# Stepwise mutation of a nanobody against a HicA family protein

The target was a protein of the HicA family toxin-antitoxin system from Streptococcaceae.

Target sequence: MGKEKELQKIKDNPKSVTPERLESLCKKYGFMWKQGTNHSITSHALLEESYPIPRHKPIKPVYVKKVIKMIEKVIELEEGLSDER

Starting nanobody, numbered sequentially rather than by an antibody scheme: QVQLQESGGGLVQAGGSLRLSCAASGTDFPPIRMGWYRQAPGKERELVASIFSTGRTKYADSVKGRFTISRDNAKNTVYLQMNSLKPEDTAVYYCAVGARVSRDGTLRKDYWGQGTQVTVSS

In silico complex, binder last:
């Protein structure tokens, strides 16, 4: 399944998203993902701040929704860079 | 320190194929942009293809439909599949990487490989 379709599916239903599923999606969009004991941390070169995510299964929707917004911001930023170059 | 390791160049007959690879090391984040430029003798260096971390691509008009760029974010490696090669594709091909170079994020820079020769004989 392509990453765009997966992104839309998670946006449409952020409940029951596992850490593994969210990690896979993030990596397809160029994010780093670092696993710690109680939290995972994800980040991207174009974003100033990293984001900690508790390691519960499933991930609470508030965290899923924030990560989706971060992915969408990166897509927007890269579209701006691509248009200039 | 960012380092680039290029491979895959060489001599090929017209109509043939080559696959270039370039692995980046020493970056804190997956590179924002990876790609290839080329320079033939007496000509200016030109963009061949680039690919962003999200997978968004850009191609020179002269290679569209013949060349395909891809990247593996887990390996920080970019690939250029060159099909239906023509003598005018003969050039030195340079891997180029745009990366965040500092932990505080204040410096982002383009890095260049040493170049690999691609020669397409008629």
């Amino acid at each position: 399944m392509g990453k765009e379709k997966e992104l839309q599916k998670i946006k449409d239903n952020p409940k029951s998203v596992t850490p593994e599923r969210l990690e896979s999606l993030c990596k397809k969009y160029g994010f780093m993902w670092k696993q710690g004991t109680n939290h995972s941390i994800t980040s991207h070169a174009l974003l100033e701040e990293s984001y900690p995510i508790p390691r519960h299964k499933p991930i609470k929707p508030v965290y899923v929704k924030k990560v989706i917004k971060m992915i969408e911001k990166v897509i927007e930023l890269e579209e701006g860079l691509s248009d200039e170059r | 320190q960012v380092q680039l390791q290029e491979s895959g160049g060489g001599l090929v007959q017209a109509g043939g194929s080559l696959r270039l690879s370039c692995a980046a090391s020493g970056t804190d984040f997956p590179p924002i942009r990876m790609g290839w430029y080329r320079q033939a003798p007496g000509k200016e260096r030109e963009l061949v293809a680039s690919i962003f971390s999200t997978g968004r691509t850009k191609y020179a008009d002269s290679v569209k439909g013949r060349f395909t760029i891809s990247r593996d974010n887990a390996k920080n490696t970019v690939y250029l599949q060159m099909n239906s090669l023509k003598p005018e594709d003969t050039a030195v091909y340079y891997c180029a990487v745009g990366a965040r170079v500092s932990r505080d994020g204040t410096l982002r820079k383009d890095y260049w490989g040493q170049g690999t020769q691609v020669t397409v004989s008629s």

The structures were predicted, and every binding outcome was inferred from them rather than measured.

## Step 1

The binder received F to L at position 52, S to A at 53, K to D at 58 and G to W at 105. In CDR2, F52 had rested against target E78 and L81, and S53 had hydrogen-bonded to target H44 and E78. K58 and G105 had no stable contacts.

The predicted effect was negative, and the starting design remained the incumbent. No reliable pose emerged, possibly in part because alanine lacks the serine hydroxyl.

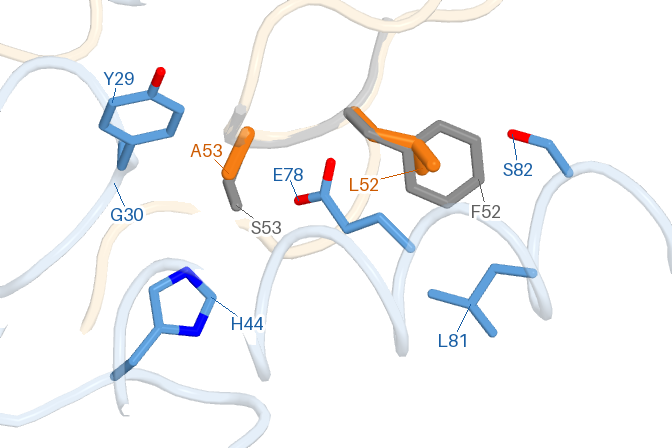
S to A at 53 and F to L at 52 near target H44, E78 and L81, with old side chains gray, new ones orange and target residues blue. Here and below, any dashes link polar atoms that lie close in one sampled model; the text follows the consensus of the predictions, so the two can differ.

## Step 2

The mutations were S to G at position 53, T to R at 54 and R to M at 100. Beside S53, T54 had hydrogen-bonded to target K3 and E78 and nestled against Y29, I75 and E78. Binder R100 had no regular partner.

The modelled interface deteriorated sharply. The binder could not be placed with confidence; arginine may have been too large for the threonine's niche against the target's helices.

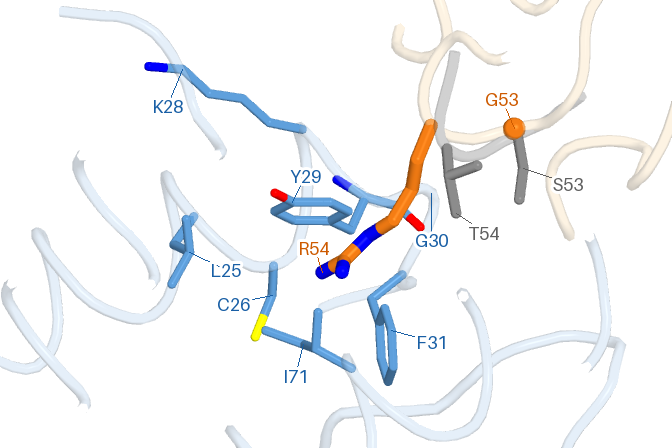
T to R at 54 and S to G at 53, overlaid on the earlier pose near target K28, Y29 and I71.

## Step 3

This step combined F to L at position 29, P to V at 30, I to N at 32 and R to K at 56. In CDR1, F29 had contacted target M32, S43, H44 and A45, while P30 met target G30 and I32 met target A45 and L46. R56 had touched target E79.

A strongly negative predicted effect followed, with an uncertain pose. Disturbed nonpolar packing along CDR1 was a plausible cause.

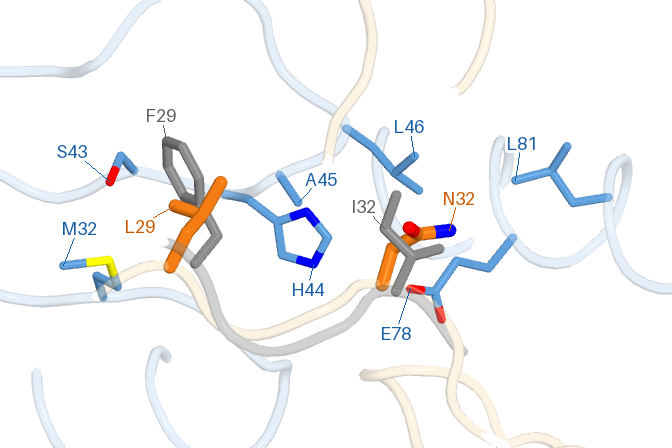
F to L at 29 and I to N at 32, with target M32, H44, A45 and L46.

## Step 4

The binder took P to E at position 30, F to P at 52, R to D at 56 and K to L at 58. The first three had touched target G30, the E78/L81 pair and E79, respectively.

The modelled interface deteriorated greatly, leaving no dependable pose. Aspartate may have been repelled by the acidic target surface, and proline may have distorted CDR2.

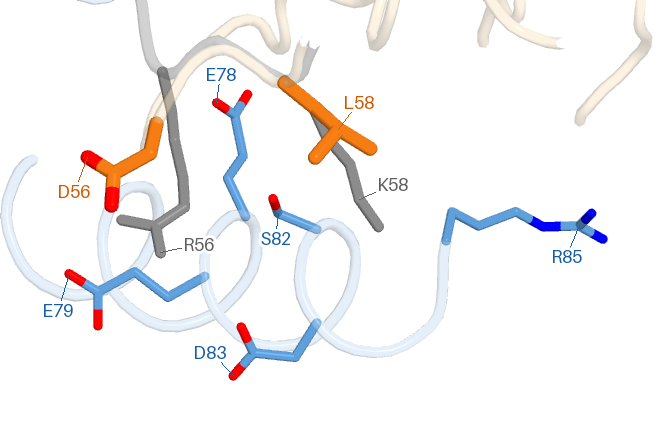
K to L at 58 and R to D at 56, overlaid on the earlier pose near target E78, E79 and D83.

## Step 5

Next came F to S at position 29, F to L at 52, S to G at 53 and K to N at 58. These replaced the rings lying against target H44 and L81, along with the serine bridging target H44 and E78.

The predicted effect was strongly negative. The binder's placement was unresolved, perhaps because two loops gave up contact surface at once.

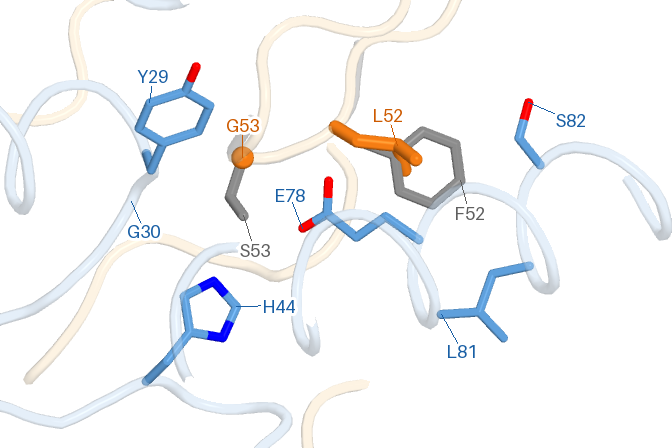
S to G at 53 and F to L at 52, overlaid on the earlier pose near target H44, E78 and L81.

## Step 6

I to L at position 32 was paired with S to L at 53. I32 had leaned on target A45 and L46, and S53 had bonded to target H44 and E78.

The modelled interface deteriorated severely, and no trustworthy pose remained. Leucine's side chain cannot make serine's hydrogen bonds, a likely cost, although position 32 could also have contributed.

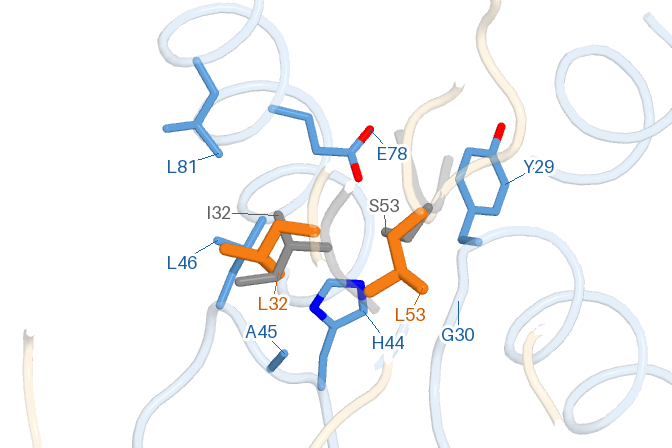
S to L at 53 and I to L at 32, with target H44, A45, L46 and E78.

## Step 7

The mutations were F to Y at position 52, S to G at 53, R to M at 56 and R to G at 108. The CDR2 residues had together engaged target H44, E78, E79 and L81, whereas binder R108 had no lasting contact.

The predicted effect was markedly negative, with no settled pose. Loss of the serine was again a possible explanation.

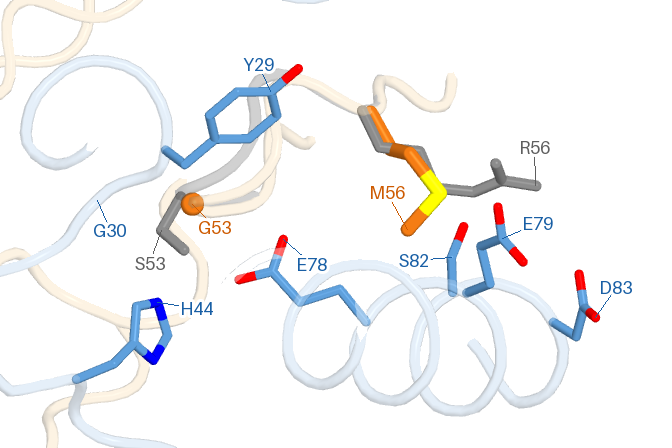
S to G at 53 and R to M at 56, overlaid on the earlier pose near target H44, E78 and E79.

## Step 8

This step introduced D to T at position 28, F to G at 52 and T to L at 54. D28 had only grazed target M32, while F52 and T54 had both pressed against target E78.

A large deterioration of the modelled interface resulted. The pose was uncertain, plausibly because both the ring and the threonine hydroxyl serving target E78 were gone.

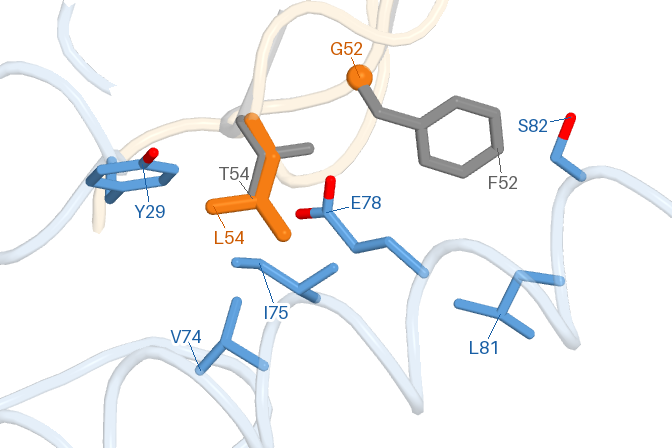
T to L at 54 and F to G at 52, overlaid on the earlier pose near target Y29, I75 and E78.

## Step 9

F to Q at position 29 was paired with F to Y at 52. F29 had covered target M32, S43, H44 and A45, and F52 had covered target E78 and L81.

The modelled interface improved, and this variant became the incumbent. Q29 stayed against target H44 and A45 while hydrogen-bonding to the S43 side chain and the G30 and S43 backbones. Y52 kept the ring contacts and added a hydrogen bond to target D83. Binder D28 gained a salt bridge to target K34 and P30 reached target F31, although R56 left target E79. Both mutations seemed to add polar bonds while preserving most packing, but their contributions were not separated.

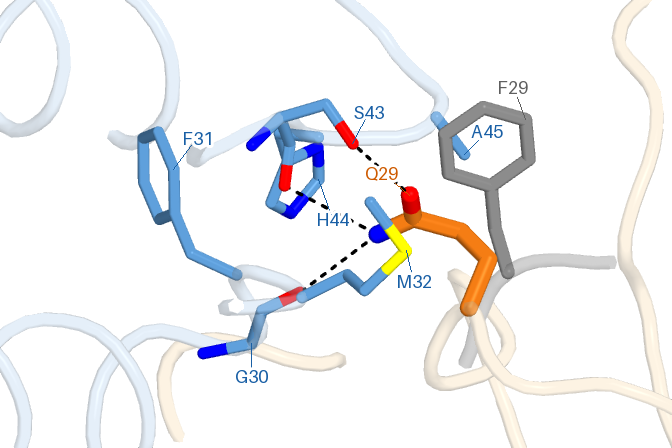
F to Q at 29, with target G30, S43, H44 and A45.

## Step 10

The new incumbent received P to A at position 30, R to L at 33, Y to V at 52 and S to R at 53. P30 had lain along target G30, F31 and M32. R33 had formed a salt bridge with target D83, and Y52 and S53 had both engaged target E78.

The predicted effect was heavily negative. No reliable pose was found; valine may have been too small and arginine too bulky for their sites.

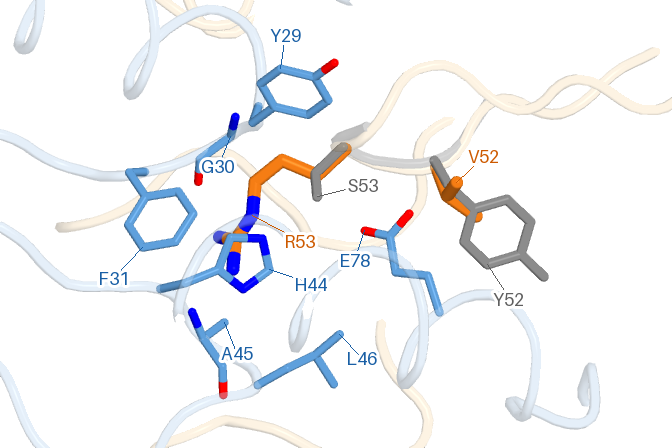
S to R at 53 and Y to V at 52, overlaid on the earlier pose near target H44 and E78.

## Step 11

The mutations were R to L at position 33, K to R at 58 and L to V at 107. R33 and K58 had each formed a salt bridge with target D83. In CDR3, L107 had paired backbone to backbone with target S82 and E84.

The predicted effect was positive, and all three were carried forward. L33 rested against target D83, while R58 formed salt bridges with target D83 and E84. V107 contacted target L81 and kept the backbone bond to S82. Binder S50, Y52 and R56 gained hydrogen bonds to this target loop, although positions 107 and 109 lost theirs to target E84. The acidic tail may have settled more favorably, but no single mutation could be credited.

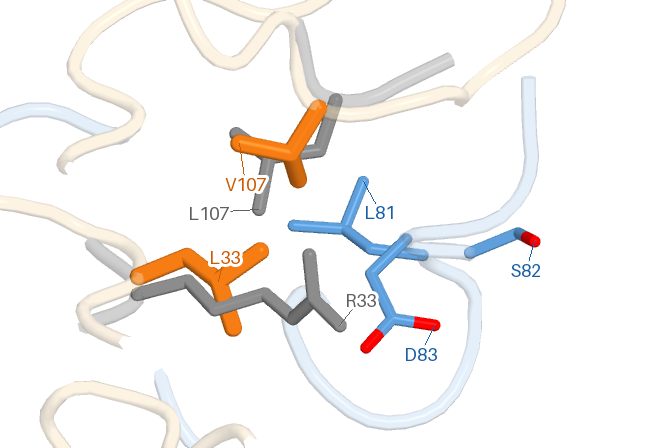
L to V at 107 and R to L at 33, with target L81, S82 and D83.

## Step 12

Next came I to F at position 32, T to E at 54 and R to I at 56. I32 had touched target A45 and L46, T54 had bonded to target K3 and E78, and R56 had bonded to the target backbone at E78 and L81.

The modelled interface deteriorated steeply, without a credible pose. Glutamate beside target E78 probably brought like charges together, and phenylalanine may have added crowding.

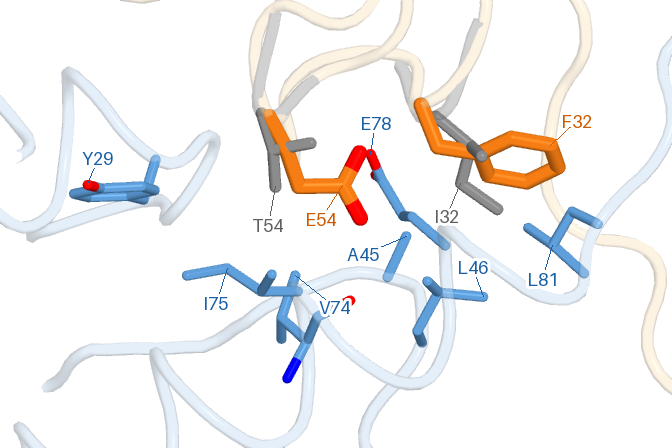
T to E at 54 and I to F at 32, overlaid on the earlier pose near target L46, I75 and E78.

## Step 13

This step combined D to Y at position 28, P to Y at 30, L to Y at 33 and Y to P at 52. D28 had formed the salt bridge to target K34, and P30 had lined target G30 to M32. L33 had touched target D83, and Y52 had engaged target E78, L81 and D83.

The predicted effect was strongly negative and the pose indeterminate. Possible causes included the lost charge, an overfilled CDR1 and the missing ring at 52.

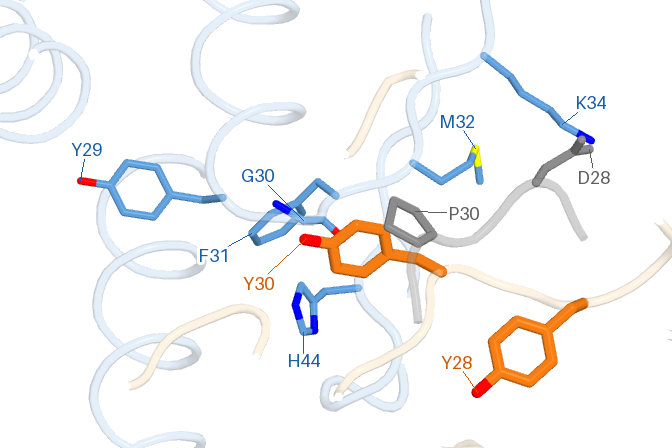
P to Y at 30 and D to Y at 28, overlaid on the earlier pose near target G30, M32 and K34.

## Step 14

V to P at position 101 was paired with K to Y at 109. V101 had touched target L81, and K109 had hydrogen-bonded to the backbone of target D83.

The predicted effect was essentially neutral, so the incumbent stayed. P101 contacted both target L46 and L81, and Y109 lay against target E84, bonding to it through its own backbone. Binder V107 and R108 also gained contacts with target E84. These gains may have been offset by Q29 losing its bond to the target S43 backbone and T106 leaving target R85.

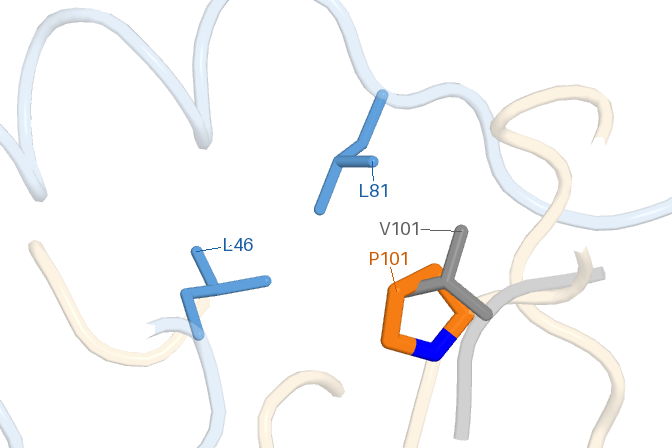
V to P at 101, with target L46 and L81.

## Step 15

The binder took S to K at position 53, R to Y at 58, V to K at 101 and V to R at 107. S53 had bridged target H44 and E78, R58 had paired with target D83 and E84, and both valines had touched target L81.

The modelled interface deteriorated greatly, and the binder had no convincing placement. Long charged side chains probably suited neither the serine's site nor the nonpolar surface of target L81.

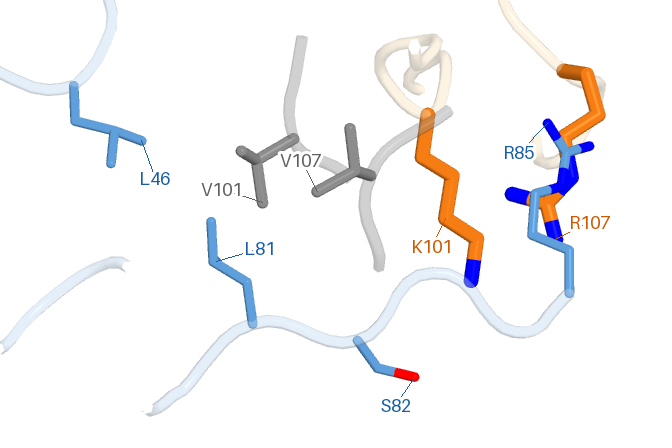
V to R at 107 and V to K at 101, overlaid on the earlier pose near target L46, L81 and S82.

## Step 16

The mutations were Q to F at position 29, P to Y at 30 and R to Y at 108. Q29 had hydrogen-bonded to target G30 and S43, P30 had lined target G30 to M32, and R108 had no consistent partner.

The predicted effect was sharply negative, and the pose shifted. F29 held no stable contact, Y30 met target A45 and Y108 met target L81. Binder D28 lost its salt bridge and Y52 left target L81. The two CDR1 rings may have displaced the loop, at a cost the new contacts did not repay.

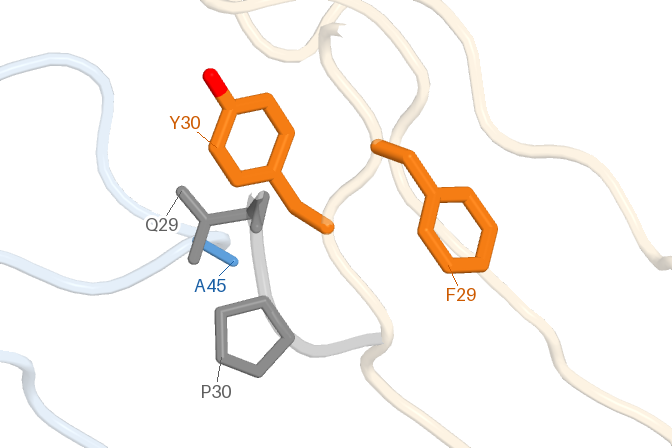
Q to F at 29 and P to Y at 30 near target A45, with the old binder overlaid on the new pose.

## Step 17

This step introduced I to V at position 32, R to P at 56, A to L at 99 and V to P at 101. I32 had touched target A45 and L46, R56 had bonded to the target backbone at E78 and L81, and V101 had touched target L81. A99 had no persistent contact.

The modelled interface improved, and all four mutations entered the incumbent. V32 retained target L46, P101 spanned target L46 and L81, and binder R100 settled against target A45. P56 and L99 only brushed target E78 and A45, respectively. A smaller residue at 32 may have made room for CDR3. Proline at 101 had brought no net gain in step 14, so the combination probably mattered.

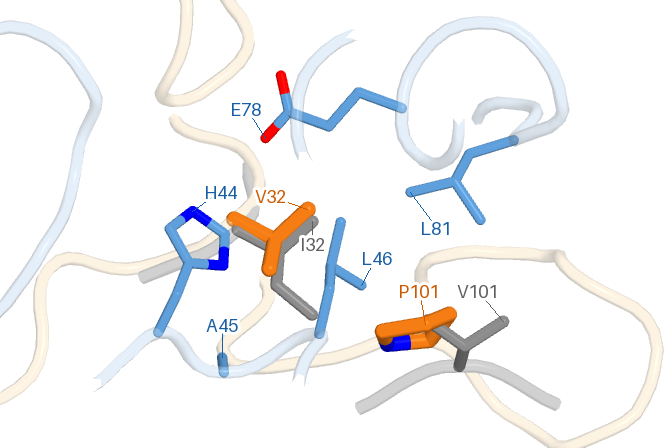
I to V at 32 and V to P at 101, with target A45, L46 and L81.

## Step 18

V to I at position 32 was paired with R to G at 100. V32 had contacted target L46, while R100 had lain against target A45 and hydrogen-bonded to its backbone.

A strongly negative predicted effect followed, with no reliable pose. Earlier incumbents had tolerated isoleucine, which pointed toward the loss of arginine, although isoleucine might have crowded the remodelled CDR3.

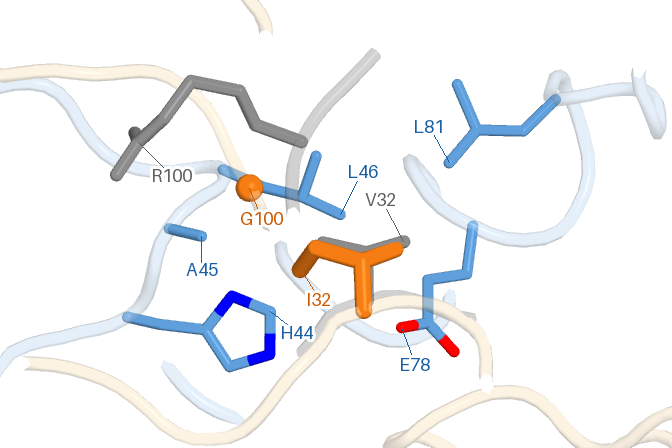
V to I at 32 and R to G at 100, overlaid on the earlier pose near target A45 and L46.

## Step 19

The mutations were Q to F at position 29, Y to F at 52 and S to A at 53. Q29 had bonded to target G30 and S43, Y52 had rested on target E78 and L81, and S53 had bonded to target H44 and E78.

The modelled interface deteriorated severely. Both phenylalanines packed as in the starting design, but A53 kept only its backbone bond to target E78. Binder D28 lost target K34, and P30 lost target F31. With much of the packing intact, the missing polar bonds were the likely cause.

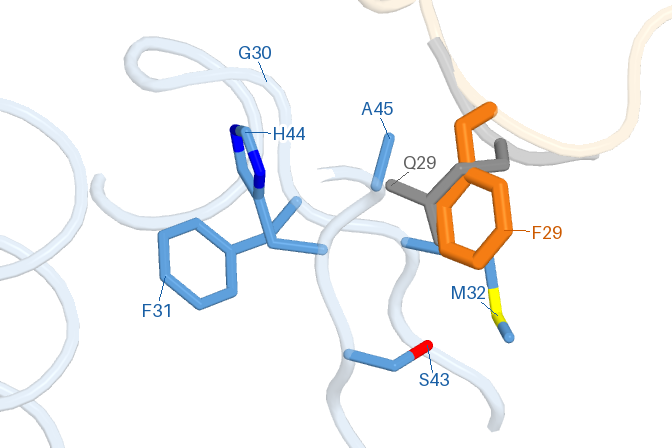
Q to F at 29, with target G30, M32, S43 and H44.

## The final design and what the predictions favored

The best design arose in step 17 and carried the mutations of steps 9, 11 and 17. Its interface was confidently predicted and greatly improved over the starting model.

Final sequence: QVQLQESGGGLVQAGGSLRLSCAASGTDQPPVLMGWYRQAPGKERELVASIYSTGPTRYADSVKGRFTISRDNAKNTVYLQMNSLKPEDTAVYYCAVGLRPSRDGTVRKDYWGQGTQVTVSS

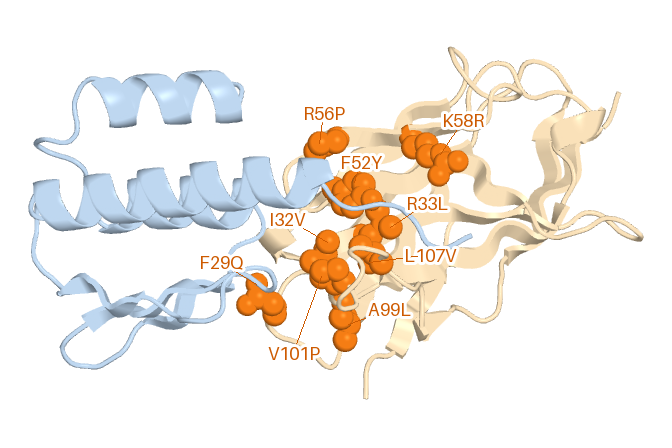
The final complex, with the target pale blue, the binder pale orange and side chains that differ from the start as orange spheres.

Because mutations always came in groups, preferences at single positions remained inferences. In CDR2, the predictions favored small hydroxyl residues: S53 between target H44 and E78, and T54 against target Y29, I75 and E78. Every variant replacing either fared worse. Position 52 suited an aromatic ring, with tyrosine retained over target E78 and L81.

In CDR1, they favored an acid at 28 for target K34, glutamine at 29 for hydrogen bonds to target G30 and S43, and proline at 30. Compact nonpolar residues at 32, 101 and 107 covered target L46 and L81, and arginine at 100 held target A45. The target's tail was secured by backbone bonds from binder G105 and V107 to S82, and by binder L33, S50 and K109 around D83.

The predictions disfavored combinations that removed the hydroxyl at 53 or 54, the ring at 52, the proline at 30 or the arginine at 100, as well as those that loaded CDR1 with aromatic bulk or put charged side chains at 101 and 107.